# Minibinder variants against a GST C-terminal domain-containing protein

The target is a GST C-terminal domain-containing protein from Mesangiospermae.

Target sequence: MNCYSEDRGSKIFSSFIKFLKSKDPNDGSEQALVDELSSLDQHLKDNGPFINGEAISAADLSLAPKLFHLETCLSHFKGWNVPENLTHVHAYMKLLFEQESFKKTKAEKQYVIAGWEPKVNA

Starting binder: SELSEEELERLLVIQQIIAMYLDGDKTVSSEEIKSYLEQKVPELKKILENEEKFEKFFPDKELFKESMDFIRKFLNQ

Here is the predicted structure of the unmutated complex.
């Protein structure tokens, strides 16, 4: 069972949603997301390039769409990008988004943005 | 037509399943796939109940339908 990857992905995604919906820059939601991404960055530094080492696994397939929604929506709605110092996360996202299985299955960015827009403006 | 927050999260689940189906046990083992699907059974049932609603978000309609059949086969075990 790959519970470790689901736990990390769920924490990143819930932190993303909280920050995405946040209307108070001082509520700590940005830092909470940065903390989760920093944890991922350290994991990839120590164990990468994929979550479980040299070979792609189910953990990576779970994280890829979550990171794609995060990158797409935070850039569009908040003007926010993953901090540049998280170099292993940036390399990881590039690696995942270049996979053929990801490119053939991803939703188009405009549909991702349209889907989240009502939640951001609520 | 508008997706709820839960339905947006279902797009993530669907994309992962389609990717695992497309992989065909080449890089992700059958045991890992089975374990993931077992954790997601309630979500899978809800995806199938609204299959048409999600289909339009995925570029390869045939792959999407094959993946939904893959889910049906899993749930019928």
């Amino acid at each position: 069972m790959n519970c470790y990857s689901e736990d990390r992905g769920s924490k990143i995604f819930s932190s993303f949603i909280k920050f995405l919906k946040s209307k108070d820059p001082n509520d700590g939601s940005e830092q909470a997301l940065v903390d989760e991404l920093s944890s991922l960055d350290q994991h990839l530094k120590d164990n990468g390039p994929f979550i479980n080492g040299e070979a792609i696994s189910a953990a990576d397939l779970s994280l890829a769409p979550k990171l794609f929604h995060l990158e797409t929506c935070l850039s569009h709605f908040k003007g926010w990008n993953v901090p540049e110092n998280l170099t292993h996360v940036h390399a990881y996202m590039k690696l995942l988004f270049e996979q053929e299985s990801f490119k053939k299955t991803k939703a188009e960015k405009q549909y991702v943005i349209a889907g989240w827009e009502p939640k951001v403006n609520a | 037509s508008e997706l709820s927050e839960e339905e947006l999260e279902r797009l993530l689940v669907i994309q992962q399943i389609i990717a695992m189906y497309l992989d065909g046990d080449k890089t992700v083992s059958s045991e890992e796939i089975k374990s993931y699907l077992e954790q997601k059974v309630p979500e899978l049932k809800k995806i199938l109940e609204n299959e048409e609603k999600f289909e339009k978000f995925f570029p390869d309609k045939e792959l999407f339908k094959e993946s939904m059949d893959f889910i049906r086969k899993f749930l019928n075990q």

All structures here are computed, and every change in binding is a prediction rather than a measurement.

## Binder helices 1 and 2 around target E6 and A58

The first step makes the mutation Q16E in helix 1 of the starting binder, which serves as the reference until a variant outperforms it. Q16 hydrogen-bonds to the backbone of target A58 and lies against L61 and S62. The mutation is predicted to be tolerated, without benefit, and is not kept. The glutamate hydrogen-bonds to target S62, touches P65 and forms a salt bridge with K66. These gains may be offset by the loss of the backbone bond and of contacts made by binder Q15 and A19.

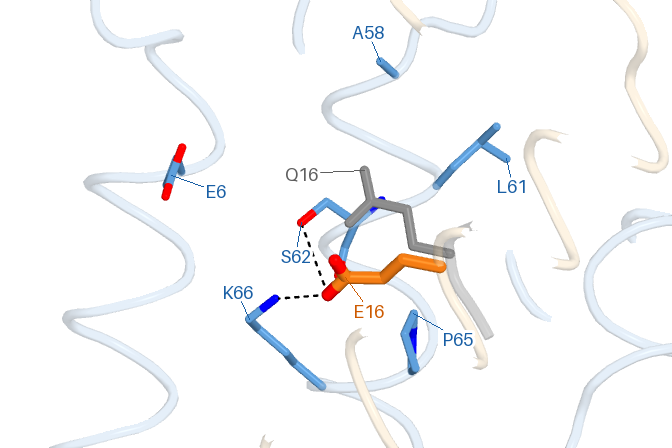
Q16E near target A58, L61, S62, P65 and K66, with the old side chain gray, the new one orange and target residues blue. These views use one predicted model apiece and draw its polar contacts as dashes; the description keeps to bonds found in a majority of the models.

Next comes Y36R in binder helix 2, where the tyrosine only grazes target E6. This variant is a poorer predicted binder, and Y36 stays. It cannot be placed reliably on the target, so no contacts explain the result. A nearby acidic residue is evidently not enough to make arginine useful.

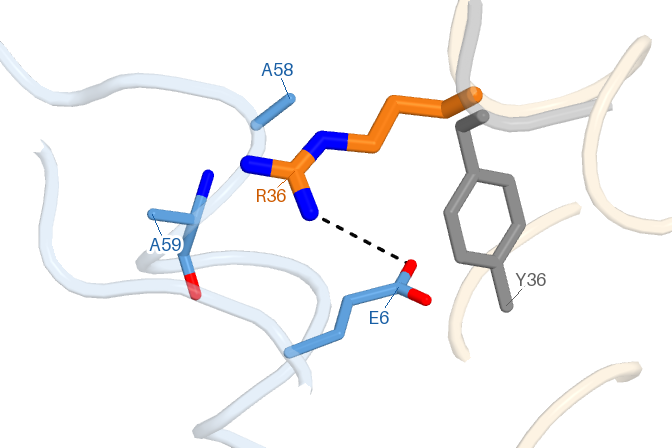
Y36R beside target E6, A58 and A59.

K40R changes the helix 2 lysine that forms a salt bridge with target E6. The exchange is predicted to be harmless but brings no gain, leaving the reference as it is. Arginine keeps the salt bridge, while the binder shifts so that its own E6 replaces its E5 as the partner of target K21. Either positive side chain appears adequate at position 40.

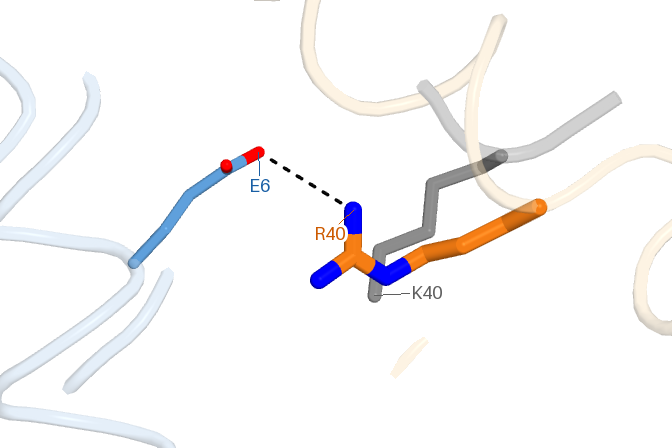
K40R with target E6.

In the loop after binder helix 1, V28W replaces a valine that rests against target S57 and A58. The modelled interface neither improves nor deteriorates, and the mutation is set aside. Tryptophan retains both contacts and adds target L61, so touching more of the surface does not by itself seem to help.

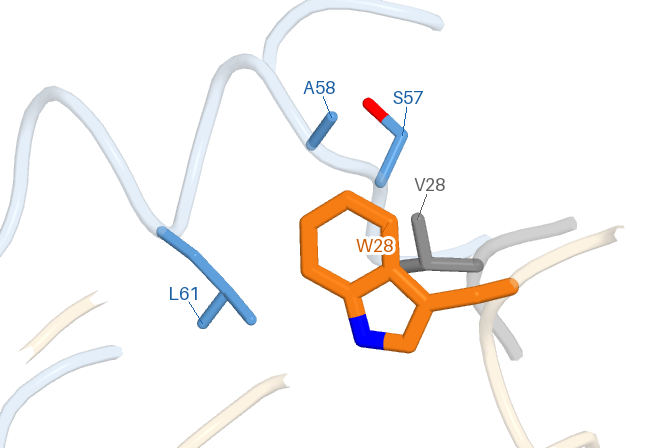
V28W beside target S57, A58 and L61.

Q16R returns to the binder glutamine that bonds to the backbone of target A58 and touches L61 and S62. It is predicted to be tolerated, and the reference keeps Q16. Arginine gives up the backbone bond, stays against target L61 and S62, and reaches target E6 for a salt bridge. Position 16 probably accepts either charge because the target offers a partner for each, K66 and E6.

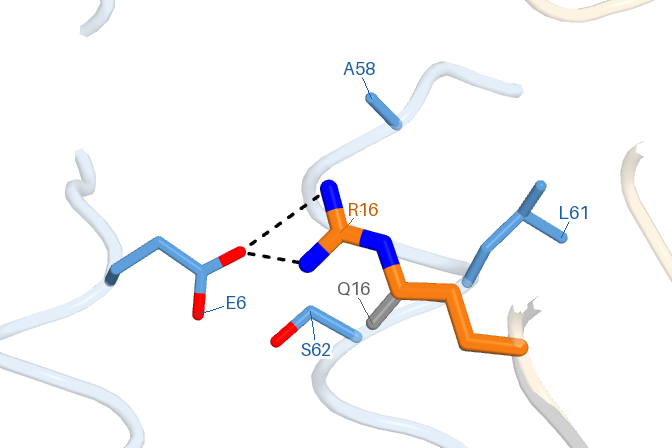
Q16R among target E6, A58, L61 and S62.

## The binder loops and the body of helix 1

F58I alters a binder loop residue that has only marginal contact with target T105. The mutation is predicted to impair binding and is dropped. No dependable bound arrangement emerges. The phenylalanine may support the binder's own fold, but its target contacts do not account for the effect.

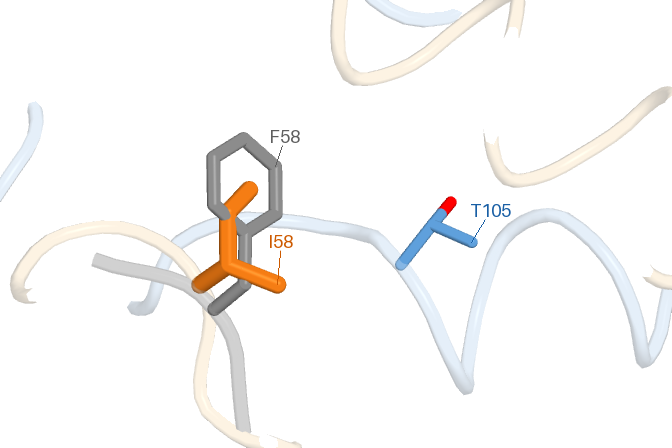
F58I near target T105.

The next step combines L12F and Q15D in helix 1. Binder L12 sits against target F13, P65 and H69, while binder Q15 touches target P65, F102 and T105 and hydrogen-bonds to the threonine. Together the mutations are predicted to be damaging, and neither is kept. The binder's position becomes uncertain. A ring could crowd position 12, and the shorter aspartate might not reach target T105, but this step cannot separate the two.

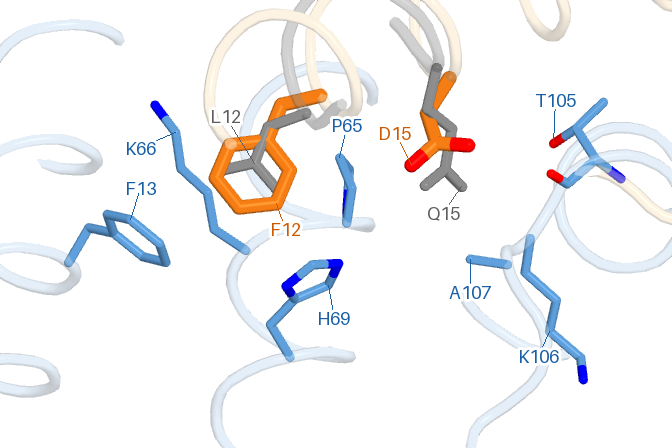
L12F and Q15D with target F13, P65, H69 and T105.

V28I adds one carbon to the loop valine that contacts target S57 and A58. The result is a better predicted binder and becomes the reference. Isoleucine keeps target S57 and exchanges A58 for the hydrophobic L61. Since tryptophan also reaches L61 without benefit, the advantage probably lies in how a compact, branched side chain fits there.

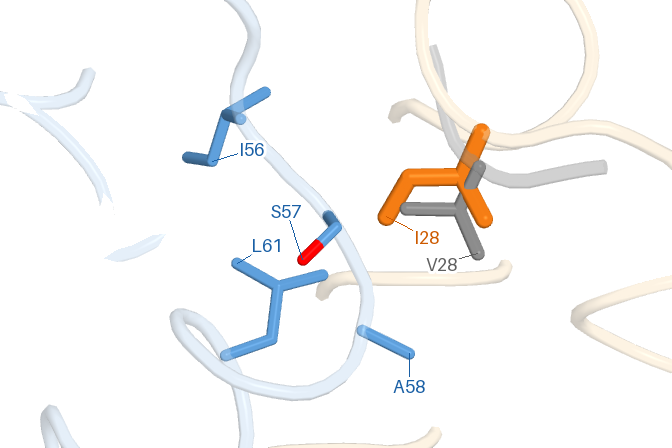
V28I among target I56, S57, A58 and L61.

On this reference, L12F is made alone, replacing a leucine surrounded by target F13, P65, K66 and H69. The modelled interface deteriorates sharply, so L12 stays. The variant has no well-defined placement from which to read contacts. Phenylalanine is plausibly too bulky or rigid for this site, and it could account for the earlier paired result without any contribution from Q15D.

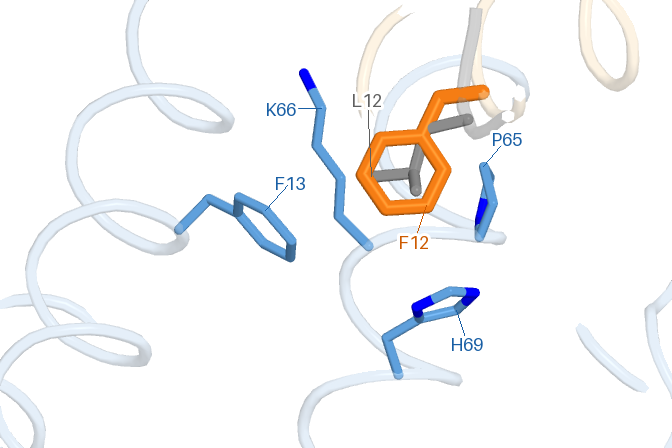
L12F among target F13, P65, K66 and H69.

D23L changes an aspartate at the end of binder helix 1 that has no persistent contact with the target. It is predicted to improve binding greatly and joins V28I in the reference. The leucine settles against target L61 and S101, although binder T27 loses its hold on target I56. The likely gain is a larger nonpolar cluster: binder A19, M20 and I28 already meet target L61, and leucine can join them where a carboxylate would be costly to bury.

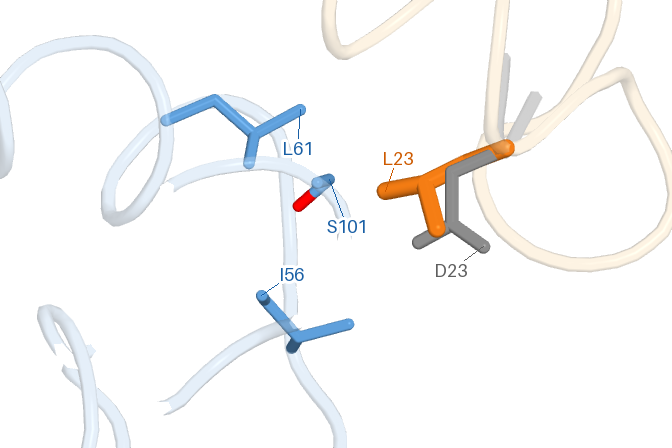
D23L near target I56, L61 and S101.

## The binder's N-terminus and the first turns of helix 1

L8F is now paired with Q16E. Binder L8 lies against target G115, W116 and K119, and binder Q16 still bonds to the backbone of target A58 and touches L61 and S62. The pair is predicted to be very harmful and is discarded. F8 trades target K119 for H69, E16 lacks the backbone bond, and binder E2 loses its salt bridge to target K119. Suspicion falls on L8F because Q16E alone was tolerated, although that was in another background, where it formed a salt bridge absent here.

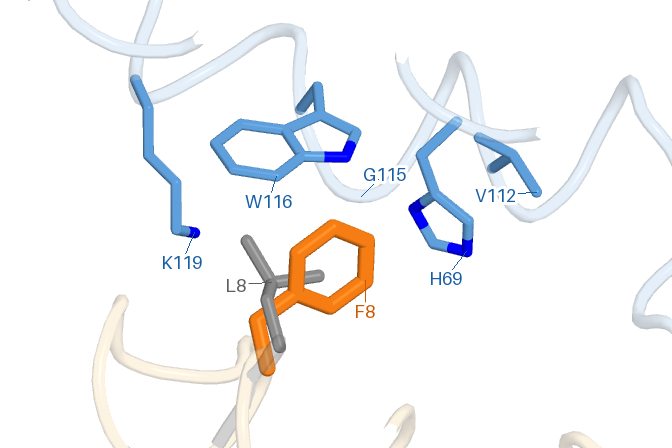
L8F with target H69, G115, W116 and K119.

L8A and T27V follow, shortening the leucine that touches target G115, W116 and K119 and replacing a loop threonine that just brushes target I56. This is a far poorer predicted binder, and the reference stands. V27 makes firmer contact with target I56, but A8 retains only W116, and binder E2 and L3 let go of target P118 and K119. Alanine may be too small to keep the N-terminus seated, though neither mutation is isolated.

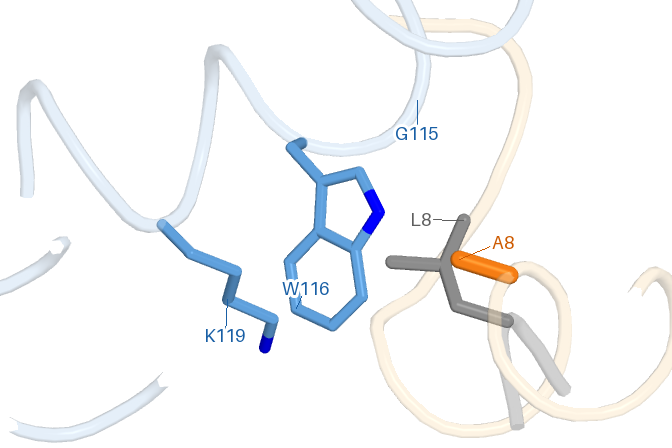
L8A beside target G115, W116 and K119.

Another pair is E5L with P59Q. Binder E5 forms a salt bridge with target K21 and touches W116 and K119, while binder loop residue P59 rests on target T105. The combination is predicted to impair binding severely and is not carried forward. L5 finds no lasting contact, and Q59 hydrogen-bonds to target E108 instead of touching T105. Binder E2 and E9 also lose their links to target K119 and F13, respectively. The missing salt bridges are a plausible cause, but removing proline could also loosen the loop.

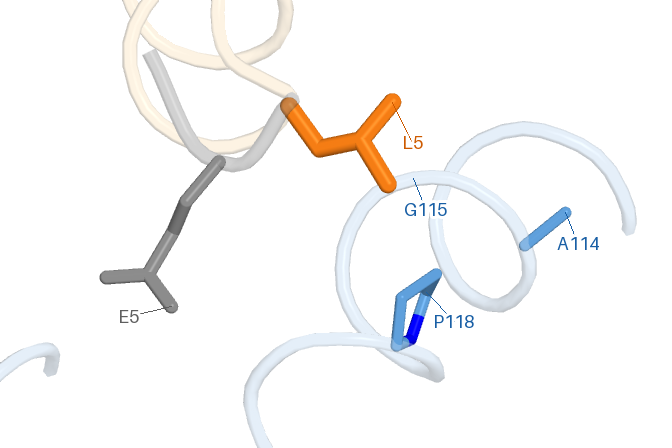
E5L near target A114, G115 and P118, with the old binder superimposed on the new pose.

L8F is then made by itself, again replacing the leucine against target G115, W116 and K119. It is predicted to be strongly damaging, and L8 is retained. The ring makes no stable target contact and the binder shifts, bringing its E9 onto target G115 and W116 while its E2 and L3 detach from target P118 and K119. Q16E is therefore not needed for a large loss. Taken with the alanine variant, this suggests that position 8 needs a side chain close to leucine in size and shape.

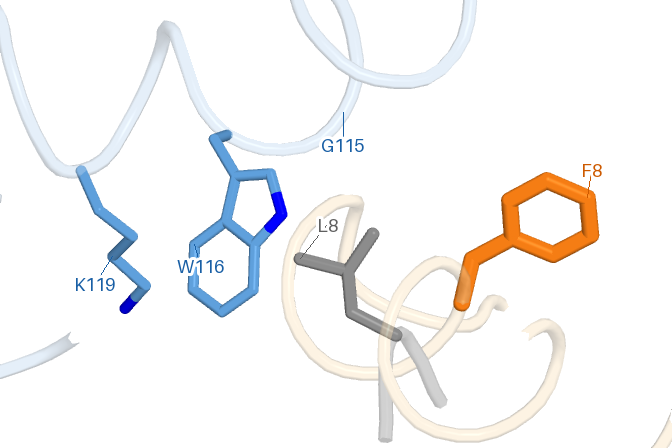
L8F beside target G115, W116 and K119.

E2N and Y36V change two separate sites. Binder E2, in the N-terminal loop, touches target P118 and forms a salt bridge with K119, whereas binder Y36 in helix 2 skims target E6. The pair is predicted to be advantageous, and both mutations enter the reference. N2 keeps target P118 and hydrogen-bonds to K119, V36 lightly touches target A58, and binder I28 gains target I56. A smaller residue at 36 might let the loop carrying I28 settle closer, but the credit cannot be assigned to either mutation.

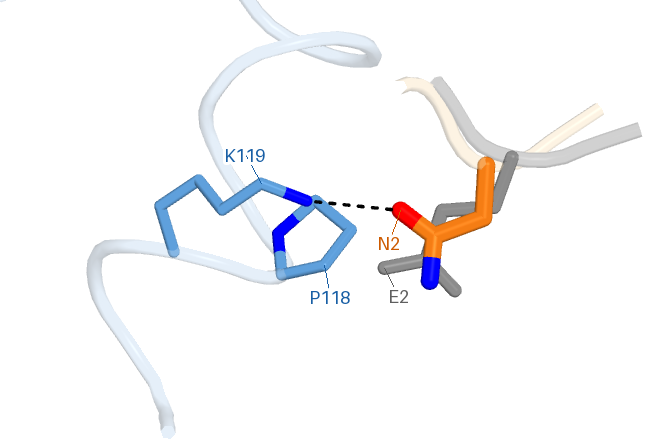
E2N with target P118 and K119.

N2D puts a negative charge back where the asparagine touches target P118 and hydrogen-bonds to K119. Predicted binding is essentially unchanged, so N2 stays. The aspartate holds no consistent contact, despite the nearby lysine. This suggests that the side chain at position 2 contributes little, as is common at a mobile, solvent-exposed chain end.

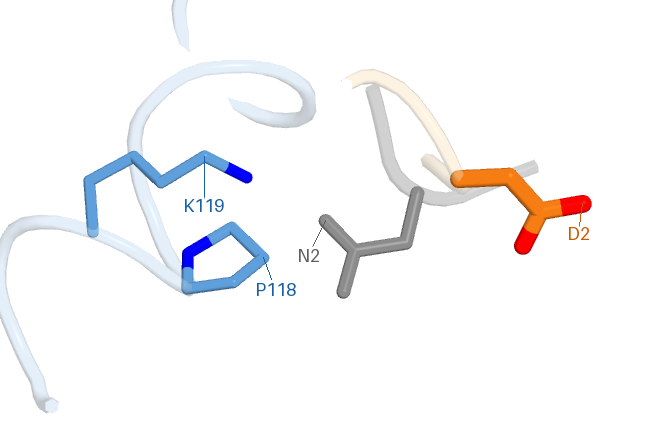
N2D with target P118 and K119.

L12D places a carboxylate where the binder's leucine meets target F13, P65, K66 and H69. The mutation is predicted to be tolerated, but it does not displace the reference. Aspartate loses target F13, stays against P65 and K66, and hydrogen-bonds to H69. These histidine and lysine neighbours probably compensate for the lost hydrophobic contact. Set beside L12F, the result implies that size matters more than polarity here.

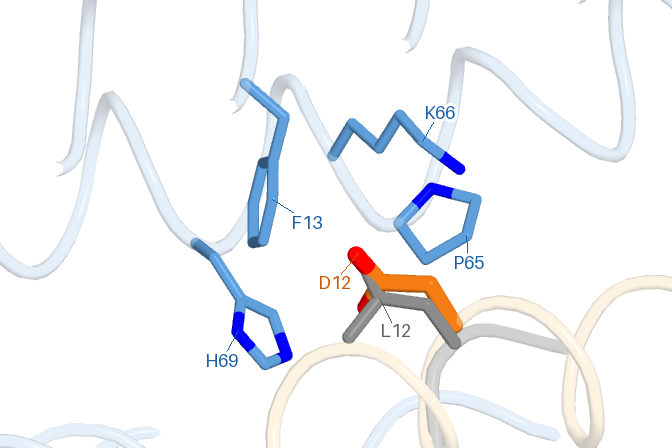
L12D among target F13, P65, K66 and H69.

## The whole interface

The best design carries E2N, D23L, V28I and Y36V. It is a far better predicted binder than the start, and its interface is modelled with confidence.

Final binder: SNLSEEELERLLVIQQIIAMYLLGDKTISSEEIKSVLEQKVPELKKILENEEKFEKFFPDKELFKESMDFIRKFLNQ

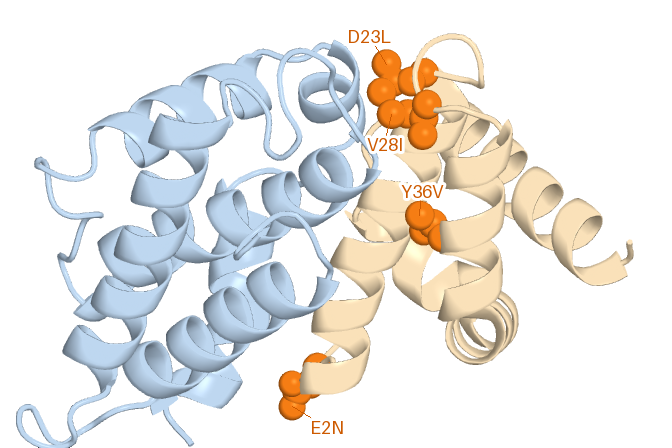
The final complex, with the target pale blue, the binder pale orange and side chains that differ from the start as orange spheres.

The predictions favor a binder whose first helix carries most of the interface, with a nonpolar cluster around target L61. The clearest preferences are leucine at binder position 23 and isoleucine at 28, each helpful on its own, alongside A19 and M20. Tryptophan at 28 offers nothing over valine.

At the other end of the helix, the predictions favor leucine at position 8 against target G115, W116 and K119, and a side chain of modest size at 12, either leucine or aspartate. Position 16 accepts glutamine, glutamate or arginine in the starting background, and position 40 pairs with target E6 through lysine or arginine. Asparagine at 2 and valine at 36 are supported only as a pair. Binder E5, opposite target K21, and binder Q15 and P59, against target T105, are sensible to keep, although none is varied alone.

The substitutions to avoid are phenylalanine at 8 or 12, arginine at 36 and isoleucine at 58, each predicted to impair binding by itself. Alanine at 8 is probably unfavorable as well.